# Designing a nanobody against an SLH domain-containing protein

Our target is an SLH domain-containing protein from Bacillota: MTRLEIAKLLAYIANEMGMNISEFEIVNYNDIEQVAENEKPYIYIAADKGFIKGDGLNFKPFDYCTYQEAYIILYRFYNSL

Our starting nanobody, numbered sequentially rather than by an antibody scheme: QVQLQESGGGLVQAGGSLRLSCAASGSIFRNNPMGWYRQAPGKEREFVAAISSRGRTRYADSVKGRFTISRDNAKNTVYLQMNSLKPEDTAVYYCAVLFFVGEVQYYWGQGTQVTVSS

Backbone model:
Amino acid sequence: MTRLEIAKLLAYIANEMGMNISEFEIVNYNDIEQVAENEKPYIYIAADKGFIKGDGLNFKPFDYCTYQEAYIILYRFYNSL
Amino acid sequence: QVQLQESGGGLVQAGGSLRLSCAASGSIFRNNPMGWYRQAPGKEREFVAAISSRGRTRYADSVKGRFTISRDNAKNTVYLQMNSLKPEDTAVYYCAVLFFVGEVQYYWGQGTQVTVSS
Repeated sequence: MTRLEIAKLLAYIANEMGMNISEFEIVNYNDIEQVAENEKPYIYIAADKGFIKGDGLNFKPFDYCTYQEAYIILYRFYNSL
Repeated sequence: QVQLQESGGGLVQAGGSLRLSCAASGSIFRNNPMGWYRQAPGKEREFVAAISSRGRTRYADSVKGRFTISRDNAKNTVYLQMNSLKPEDTAVYYCAVLFFVGEVQYYWGQGTQVTVSS
């Protein structure tokens, strides 16, 4: 799964588990211009809620997630609940 | 249901300025991102600018440096100051509020026409 695909999945799960993700801040990244406009908010949700972190400048939306990255992301997500 | 009321559109000469307003009413969305999108005839709706409740902004490259988005949280109103207007800015401008209900959803205003003559 790409990092964008994981961001979308986690937003869905968080909402189903009763987290209020309707209120989120925009988090600017240099590398999301090619992301569809209707998909950028998933990046904002993931970054604002702390599920997935970029490196301060880039989110890397189309990079594939490694197993080690997936573990870190799931750990952050679990601790956000 | 949220209702969005755009105003401030009109006819203006190239190089001129307009200020769009969008007042949000209803019981929700004070803390949600708001933005402006536009649709020219025969084209798909495109992103123009967005602002978070805390004032973080994002702009389409085509408007950067010319357009400024701002908000007045006391009035629950978002503004788009459009300077140095070009004929290619001609479009219907839509205000939007973004929220999540199983997926990202947009509430749209009715739109306001902006026409820039050369």

All structures and binding effects here are computed estimates that only experiments could confirm.

Round 1. We begin in the binder's CDR2 loop, with valine in place of Ser53, which hydrogen-bonds to the target's Glu25. This variant is predicted to bind less avidly than the starting design, which remains our incumbent, the best so far. It has no reliable structure, but valine lacks a hydroxyl, so losing that bond is a plausible cause.

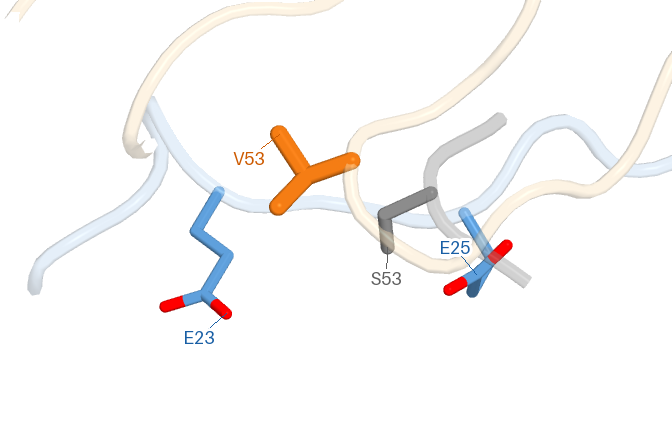
Valine (orange) in place of Ser53 (gray), with the target's Glu23 and Glu25 (blue). The close-ups each come from a single predicted structure, whose polar contacts are dashed; the text counts only contacts that most of the models share.

Round 2. Two swaps come together: methionine in place of Ser52 and serine in place of Tyr106. Ser52 hydrogen-bonds to target Glu25 and touches Ile26, while Tyr106 bonds to the backbone of target Glu37. With both made, the binder is expected to bind worse. Its placement is uncertain, and either crowding at 52 or the missing ring at 106 could be responsible.

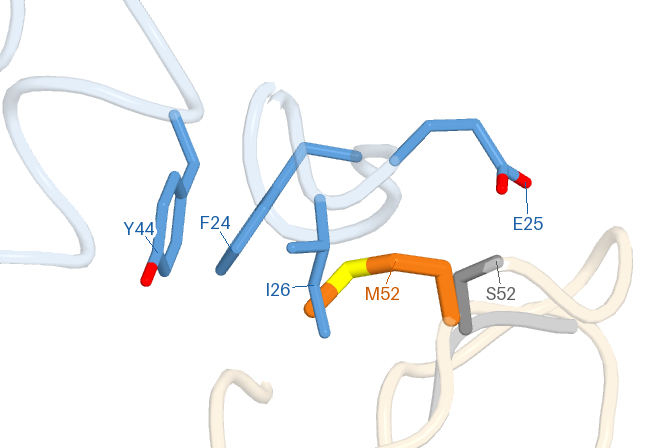
Methionine in place of Ser52, overlaid on the earlier pose, with target Phe24, Glu25, Ile26 and Tyr44.

Round 3. Next is lysine in place of Arg58, which forms a salt bridge with the target's Glu37, hydrogen-bonds to its Tyr44 and lies near its like-charged Lys40. The variant is predicted to associate about as readily as the incumbent, which stays. Keeping the charge may make this an even trade, though the lysine's contacts are unresolved.

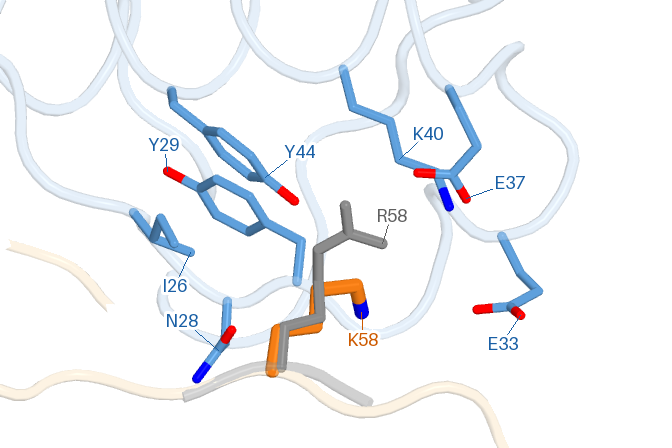
Lysine in place of Arg58, with target residues including Glu37, Lys40 and Tyr44.

Round 4. Now we have histidine in place of Ser52 and glycine in place of Arg54. Both old residues engage target Glu25, by a hydrogen bond and a salt bridge respectively. Computed binding strength seems lower than the incumbent's. Histidine may be too bulky here, but we have no dependable structure and this round cannot separate the swaps.

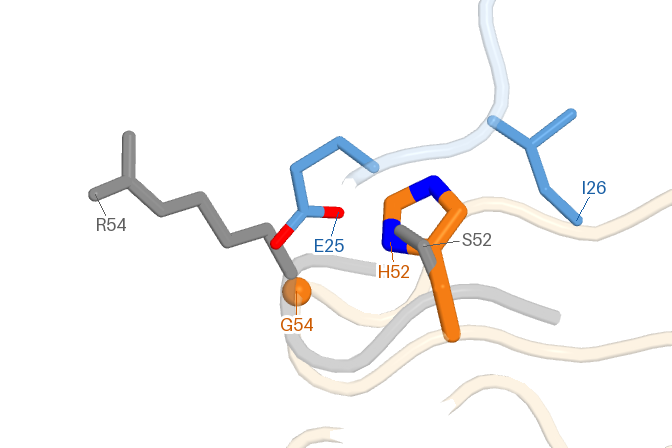
Histidine in place of Ser52 and glycine in place of Arg54, with target Glu25 and Ile26.

Round 5. In CDR3, take histidine in place of Tyr106, the residue bonded to the backbone of target Glu37. By prediction, this binder should hold the target less avidly than the incumbent. We cannot place it with confidence, but the shorter side chain may fail to reach as tyrosine does.

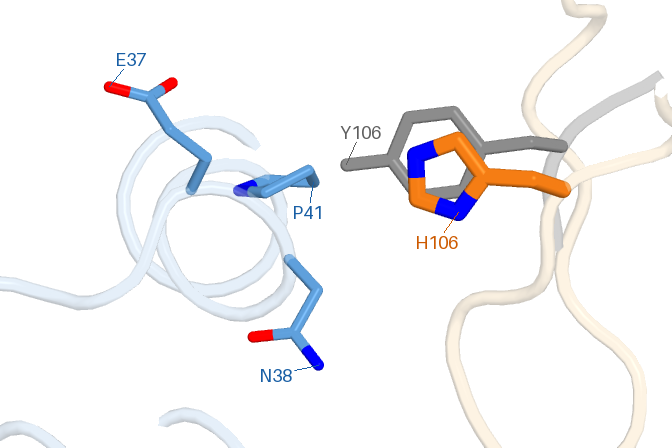
Histidine in place of Tyr106, with target Glu37, Asn38 and Pro41.

Round 6. Consider proline in place of Phe100, whose ring rests against the target's Ala11, Asn15, Ile21 and Tyr42 while its backbone hydrogen-bonds to Ser22. If we make this swap, predicted binding is worse. No clear binding arrangement emerges. Proline removes both the aromatic ring and the backbone NH, and either loss could matter.

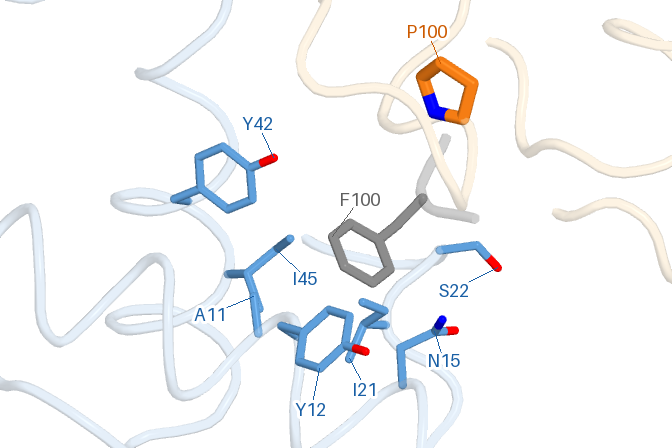
Proline in place of Phe100, with target residues including Ala11, Asn15, Ile21, Ser22 and Tyr42.

Round 7. At the same site, we try tyrosine in place of Phe100, adding a hydroxyl to that ring. The variant is predicted to associate more readily and becomes the incumbent. Tyrosine keeps the old contacts, reaches target Ile45 and adds a bond between its backbone and that of target Ser22. In CDR2, Ser53 gains a backbone hydrogen bond to target Glu25, while Ser52 stops packing against it. A fuller fit to the largely nonpolar patch around the ring probably explains the gain.

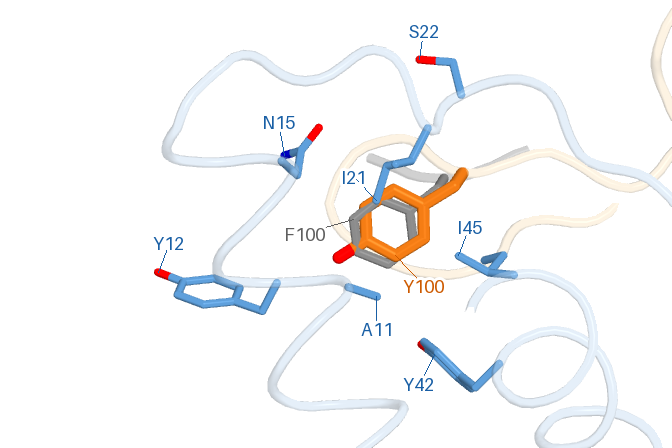
Tyrosine in place of Phe100, with target residues including Ile21, Ser22, Tyr42 and Ile45.

Round 8. Further along CDR3 comes proline in place of Gly102, which only grazes the target's Tyr12 and Asn15. Modelled binding strength seems far lower than the incumbent's. Such slight contacts do not explain this, and the variant has no trustworthy structure. Perhaps the loop needs a shape that glycine allows and proline forbids.

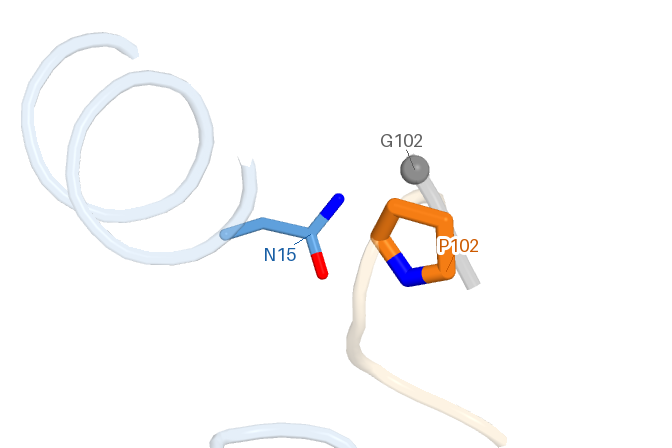
Proline in place of Gly102, overlaid on the earlier pose, with target Asn15.

Round 9. Here we pair serine in place of Arg58 with isoleucine in place of Val104. Arg58 still sits by the target's Glu37, Lys40 and Tyr44. Val104 lies against target Pro41 and Tyr42, its backbone bonded to the latter. This binder is expected to bind more avidly, and both swaps carry forward. Ser58 gives up the arginine's contacts and touches target Ile26, while Ile104 keeps valine's partners. The binder's Ser52 and Arg56 gain packing, and its Asn31 and Asn32 lose hydrogen bonds. Relief of repulsion from Lys40 or extra nonpolar bulk at 104 might help, but neither swap is tested alone.

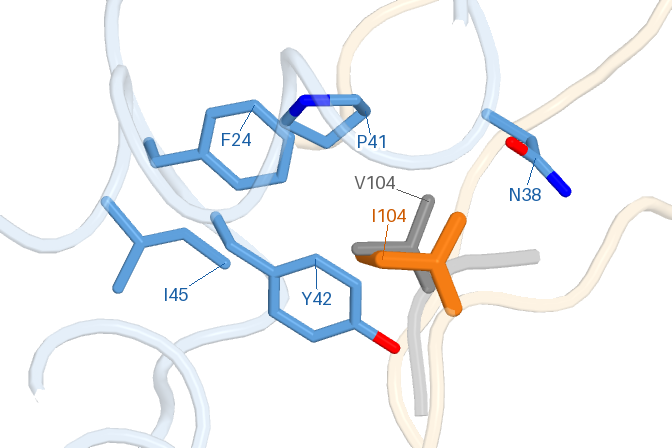
Isoleucine in place of Val104, with target Phe24, Asn38, Pro41, Tyr42 and Ile45.

Round 10. Glycine in place of Arg54 now comes alone. In this incumbent, the arginine leans on target Glu25 and bonds to it through the backbone, without the earlier salt bridge. With this swap, the binder is predicted to bind better, giving us a new incumbent. Gly54 keeps the backbone bond, Ser53 gains a hydrogen bond to Glu25, and Ser52 gains one to the backbone of target Ile26. Glycine may let the loop settle closer, which also casts suspicion on the histidine in round 4.

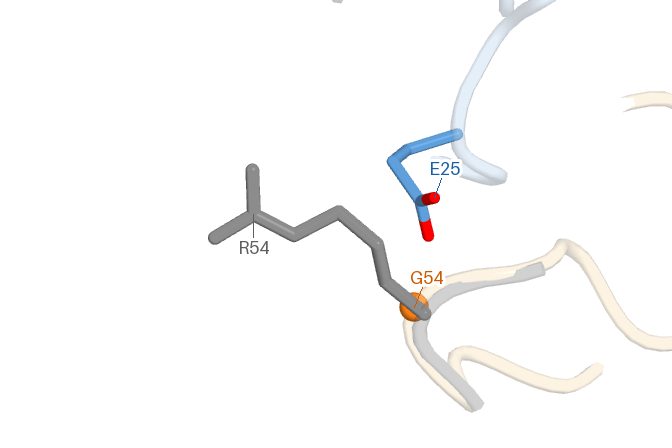
Glycine in place of Arg54, with target Glu25.

Round 11. Over in CDR1, we have arginine in place of Asn31, which touches target Glu23. In the prediction, the variant associates about as readily as the incumbent, so Asn31 stays. Arginine keeps the contact and adds a salt bridge to Glu23. The cost of shedding water and ordering a long side chain may cancel that attraction.

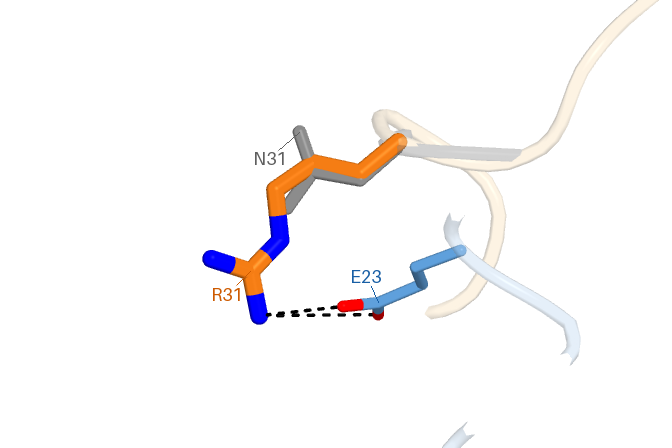
Arginine in place of Asn31, with target Glu23.

Round 12. Next comes arginine in place of Tyr100, which now nestles against target Ala11, Asn15, Ile21 and Tyr42, with hydrogen bonds to Ser22 and the backbone of Tyr12. Predicted binding strength is far below the incumbent's. The new contacts are unknown, but a flexible, charged side chain probably suits this patch poorly.

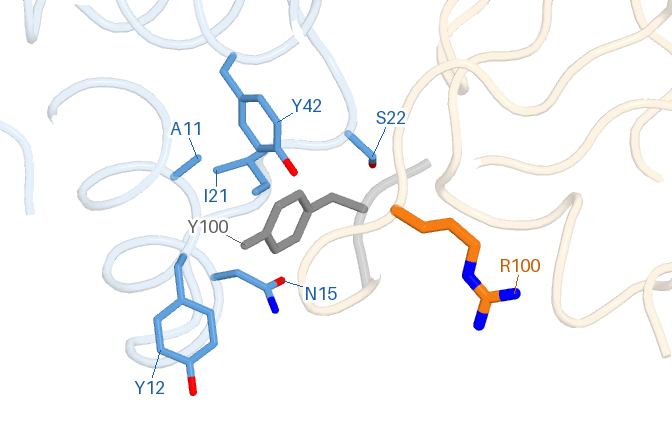
Arginine in place of Tyr100, with target Ala11, Tyr12, Asn15, Ile21, Ser22 and Tyr42.

Round 13. Now take proline in place of Ile104, which presses on target Pro41 and Tyr42 and bonds to Tyr42 through its backbone. This binder is expected to bind far less avidly than the incumbent. Its position on the target is unclear. Proline has no backbone NH and restricts the loop, so it may disturb both the bond and the packing.

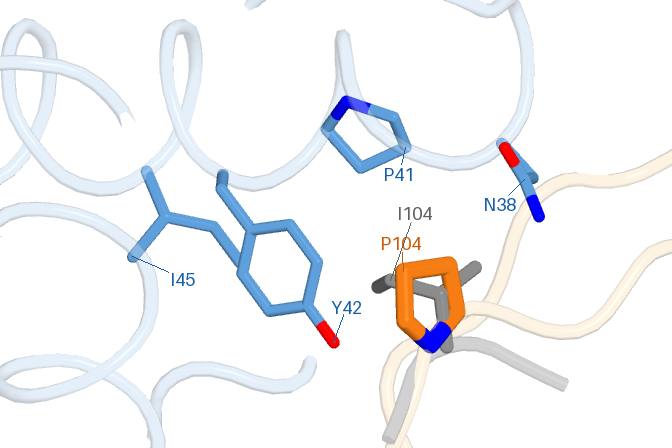
Proline in place of Ile104, with target Asn38, Pro41, Tyr42 and Ile45.

Round 14. We turn to serine in place of Tyr106 on its own. By now, the tyrosine only brushes target Asn38. If this swap is made, computed binding is far worse. The binder sits differently, with Ser106 hydrogen-bonded to the target's Asn38 backbone and Tyr42. Since histidine also fares worse here, tyrosine may support the loop's shape in a way its sparse contacts do not reveal.

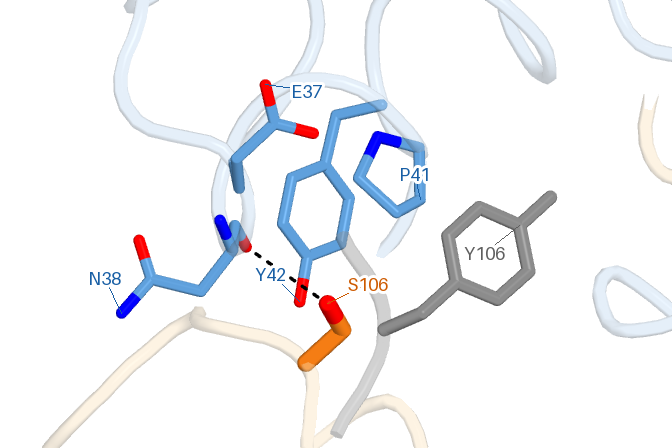
Serine in place of Tyr106, with the old binder overlaid on the variant's pose beside target Glu37, Asn38, Pro41 and Tyr42.

Round 15. This round combines arginine in place of Gly54 with asparagine in place of Arg56. The glycine's backbone bonds to target Glu25, and Arg56 rests on target Ile26. The variant is predicted to associate about as readily as the incumbent, which we keep. The old contacts persist, Arg54 adds salt bridges to target Glu25 and Asp48, and Asn56 bonds to Glu25 and the Ile26 backbone. The binder's Ile104 also reaches target Phe24. Losing glycine's flexibility may offset these gains, though the contacts alone do not explain the tie.

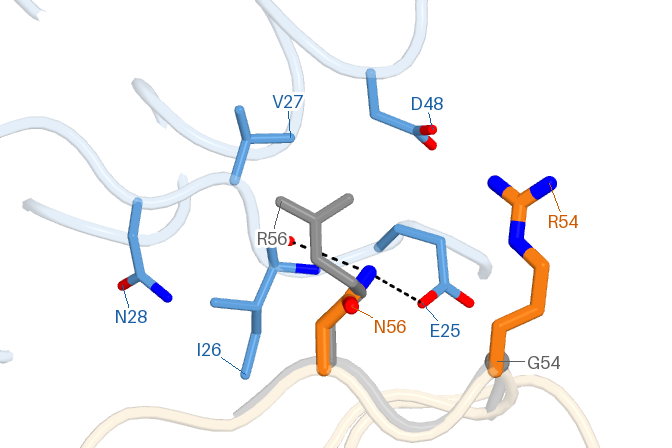
Arginine in place of Gly54 and asparagine in place of Arg56, with target residues including Glu25, Ile26 and Asp48.

Round 16. Another pair puts tyrosine in place of Asn31, beside target Glu23, and glycine in place of Ile104, against target Pro41 and Tyr42. Modelled binding strength seems far lower than the incumbent's, and no convincing complex emerges. Losing isoleucine's packing is a likely cause, but the bulky tyrosine could contribute.

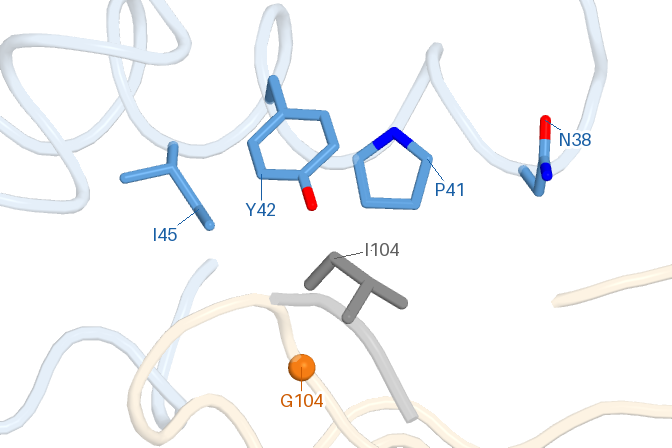
Glycine in place of Ile104, overlaid on the earlier pose, with target Asn38, Pro41, Tyr42 and Ile45.

Round 17. At the base of CDR3, consider arginine in place of Leu98, which lightly touches target Ser22 and Pro41. This binder is predicted to bind far less avidly than the incumbent. Without a reliable structure, we can only infer that a long, charged side chain fits badly here or disrupts the loop.

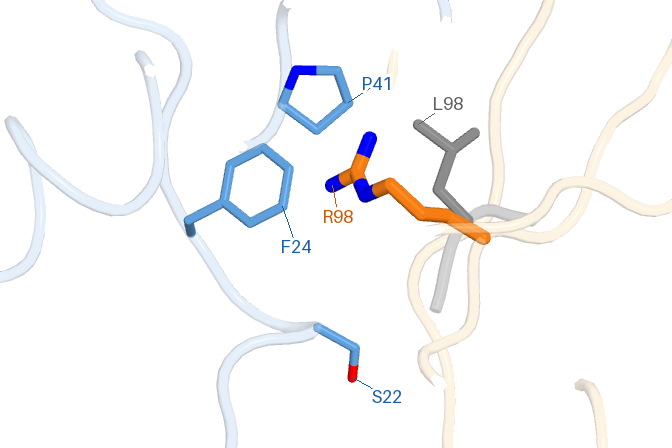
Arginine in place of Leu98, with target Ser22, Phe24 and Pro41.

Our best design is therefore the incumbent from round 10, carrying Gly54, Ser58, Tyr100 and Ile104. It is predicted to bind far better than the start, with a confidently modelled interface.

Its sequence is: QVQLQESGGGLVQAGGSLRLSCAASGSIFRNNPMGWYRQAPGKEREFVAAISSGGRTSYADSVKGRFTISRDNAKNTVYLQMNSLKPEDTAVYYCAVLFYVGEIQYYWGQGTQVTVSS

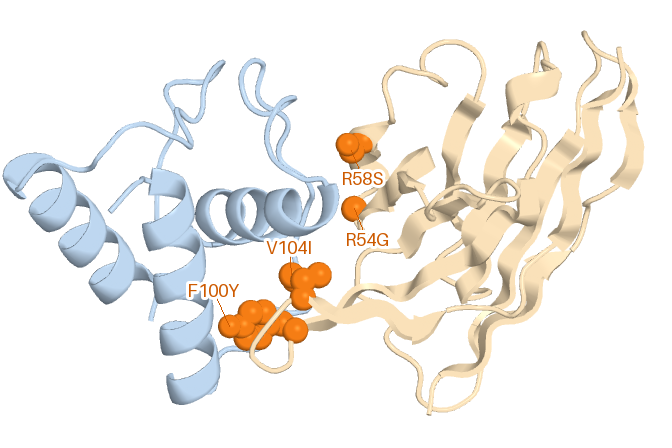
The whole final complex, with the target pale blue, the binder pale orange and side chains that differ from the start as orange spheres.

So what does this target want? In CDR3, the predictions favor an aromatic residue at 100, tyrosine above phenylalanine, against the target's Ala11, Asn15, Ile21 and Tyr42. They also favor a branched nonpolar residue at 104 against its Pro41 and Tyr42, and keeping the binder's Leu98, Gly102 and Tyr106, however little these touch the target.

In CDR2, they favor small residues along the target's Glu25 and Ile26: serines at 52 and 53 for hydrogen bonds, and glycine at 54. Serine suits 58, at least alongside Ile104. Extra salt bridges from positions 31 and 54 bring no clear predicted gain in the variants tried. Above all, the predictions argue against proline at 100, 102 or 104, arginine at 98 or 100, and shrinking Tyr106.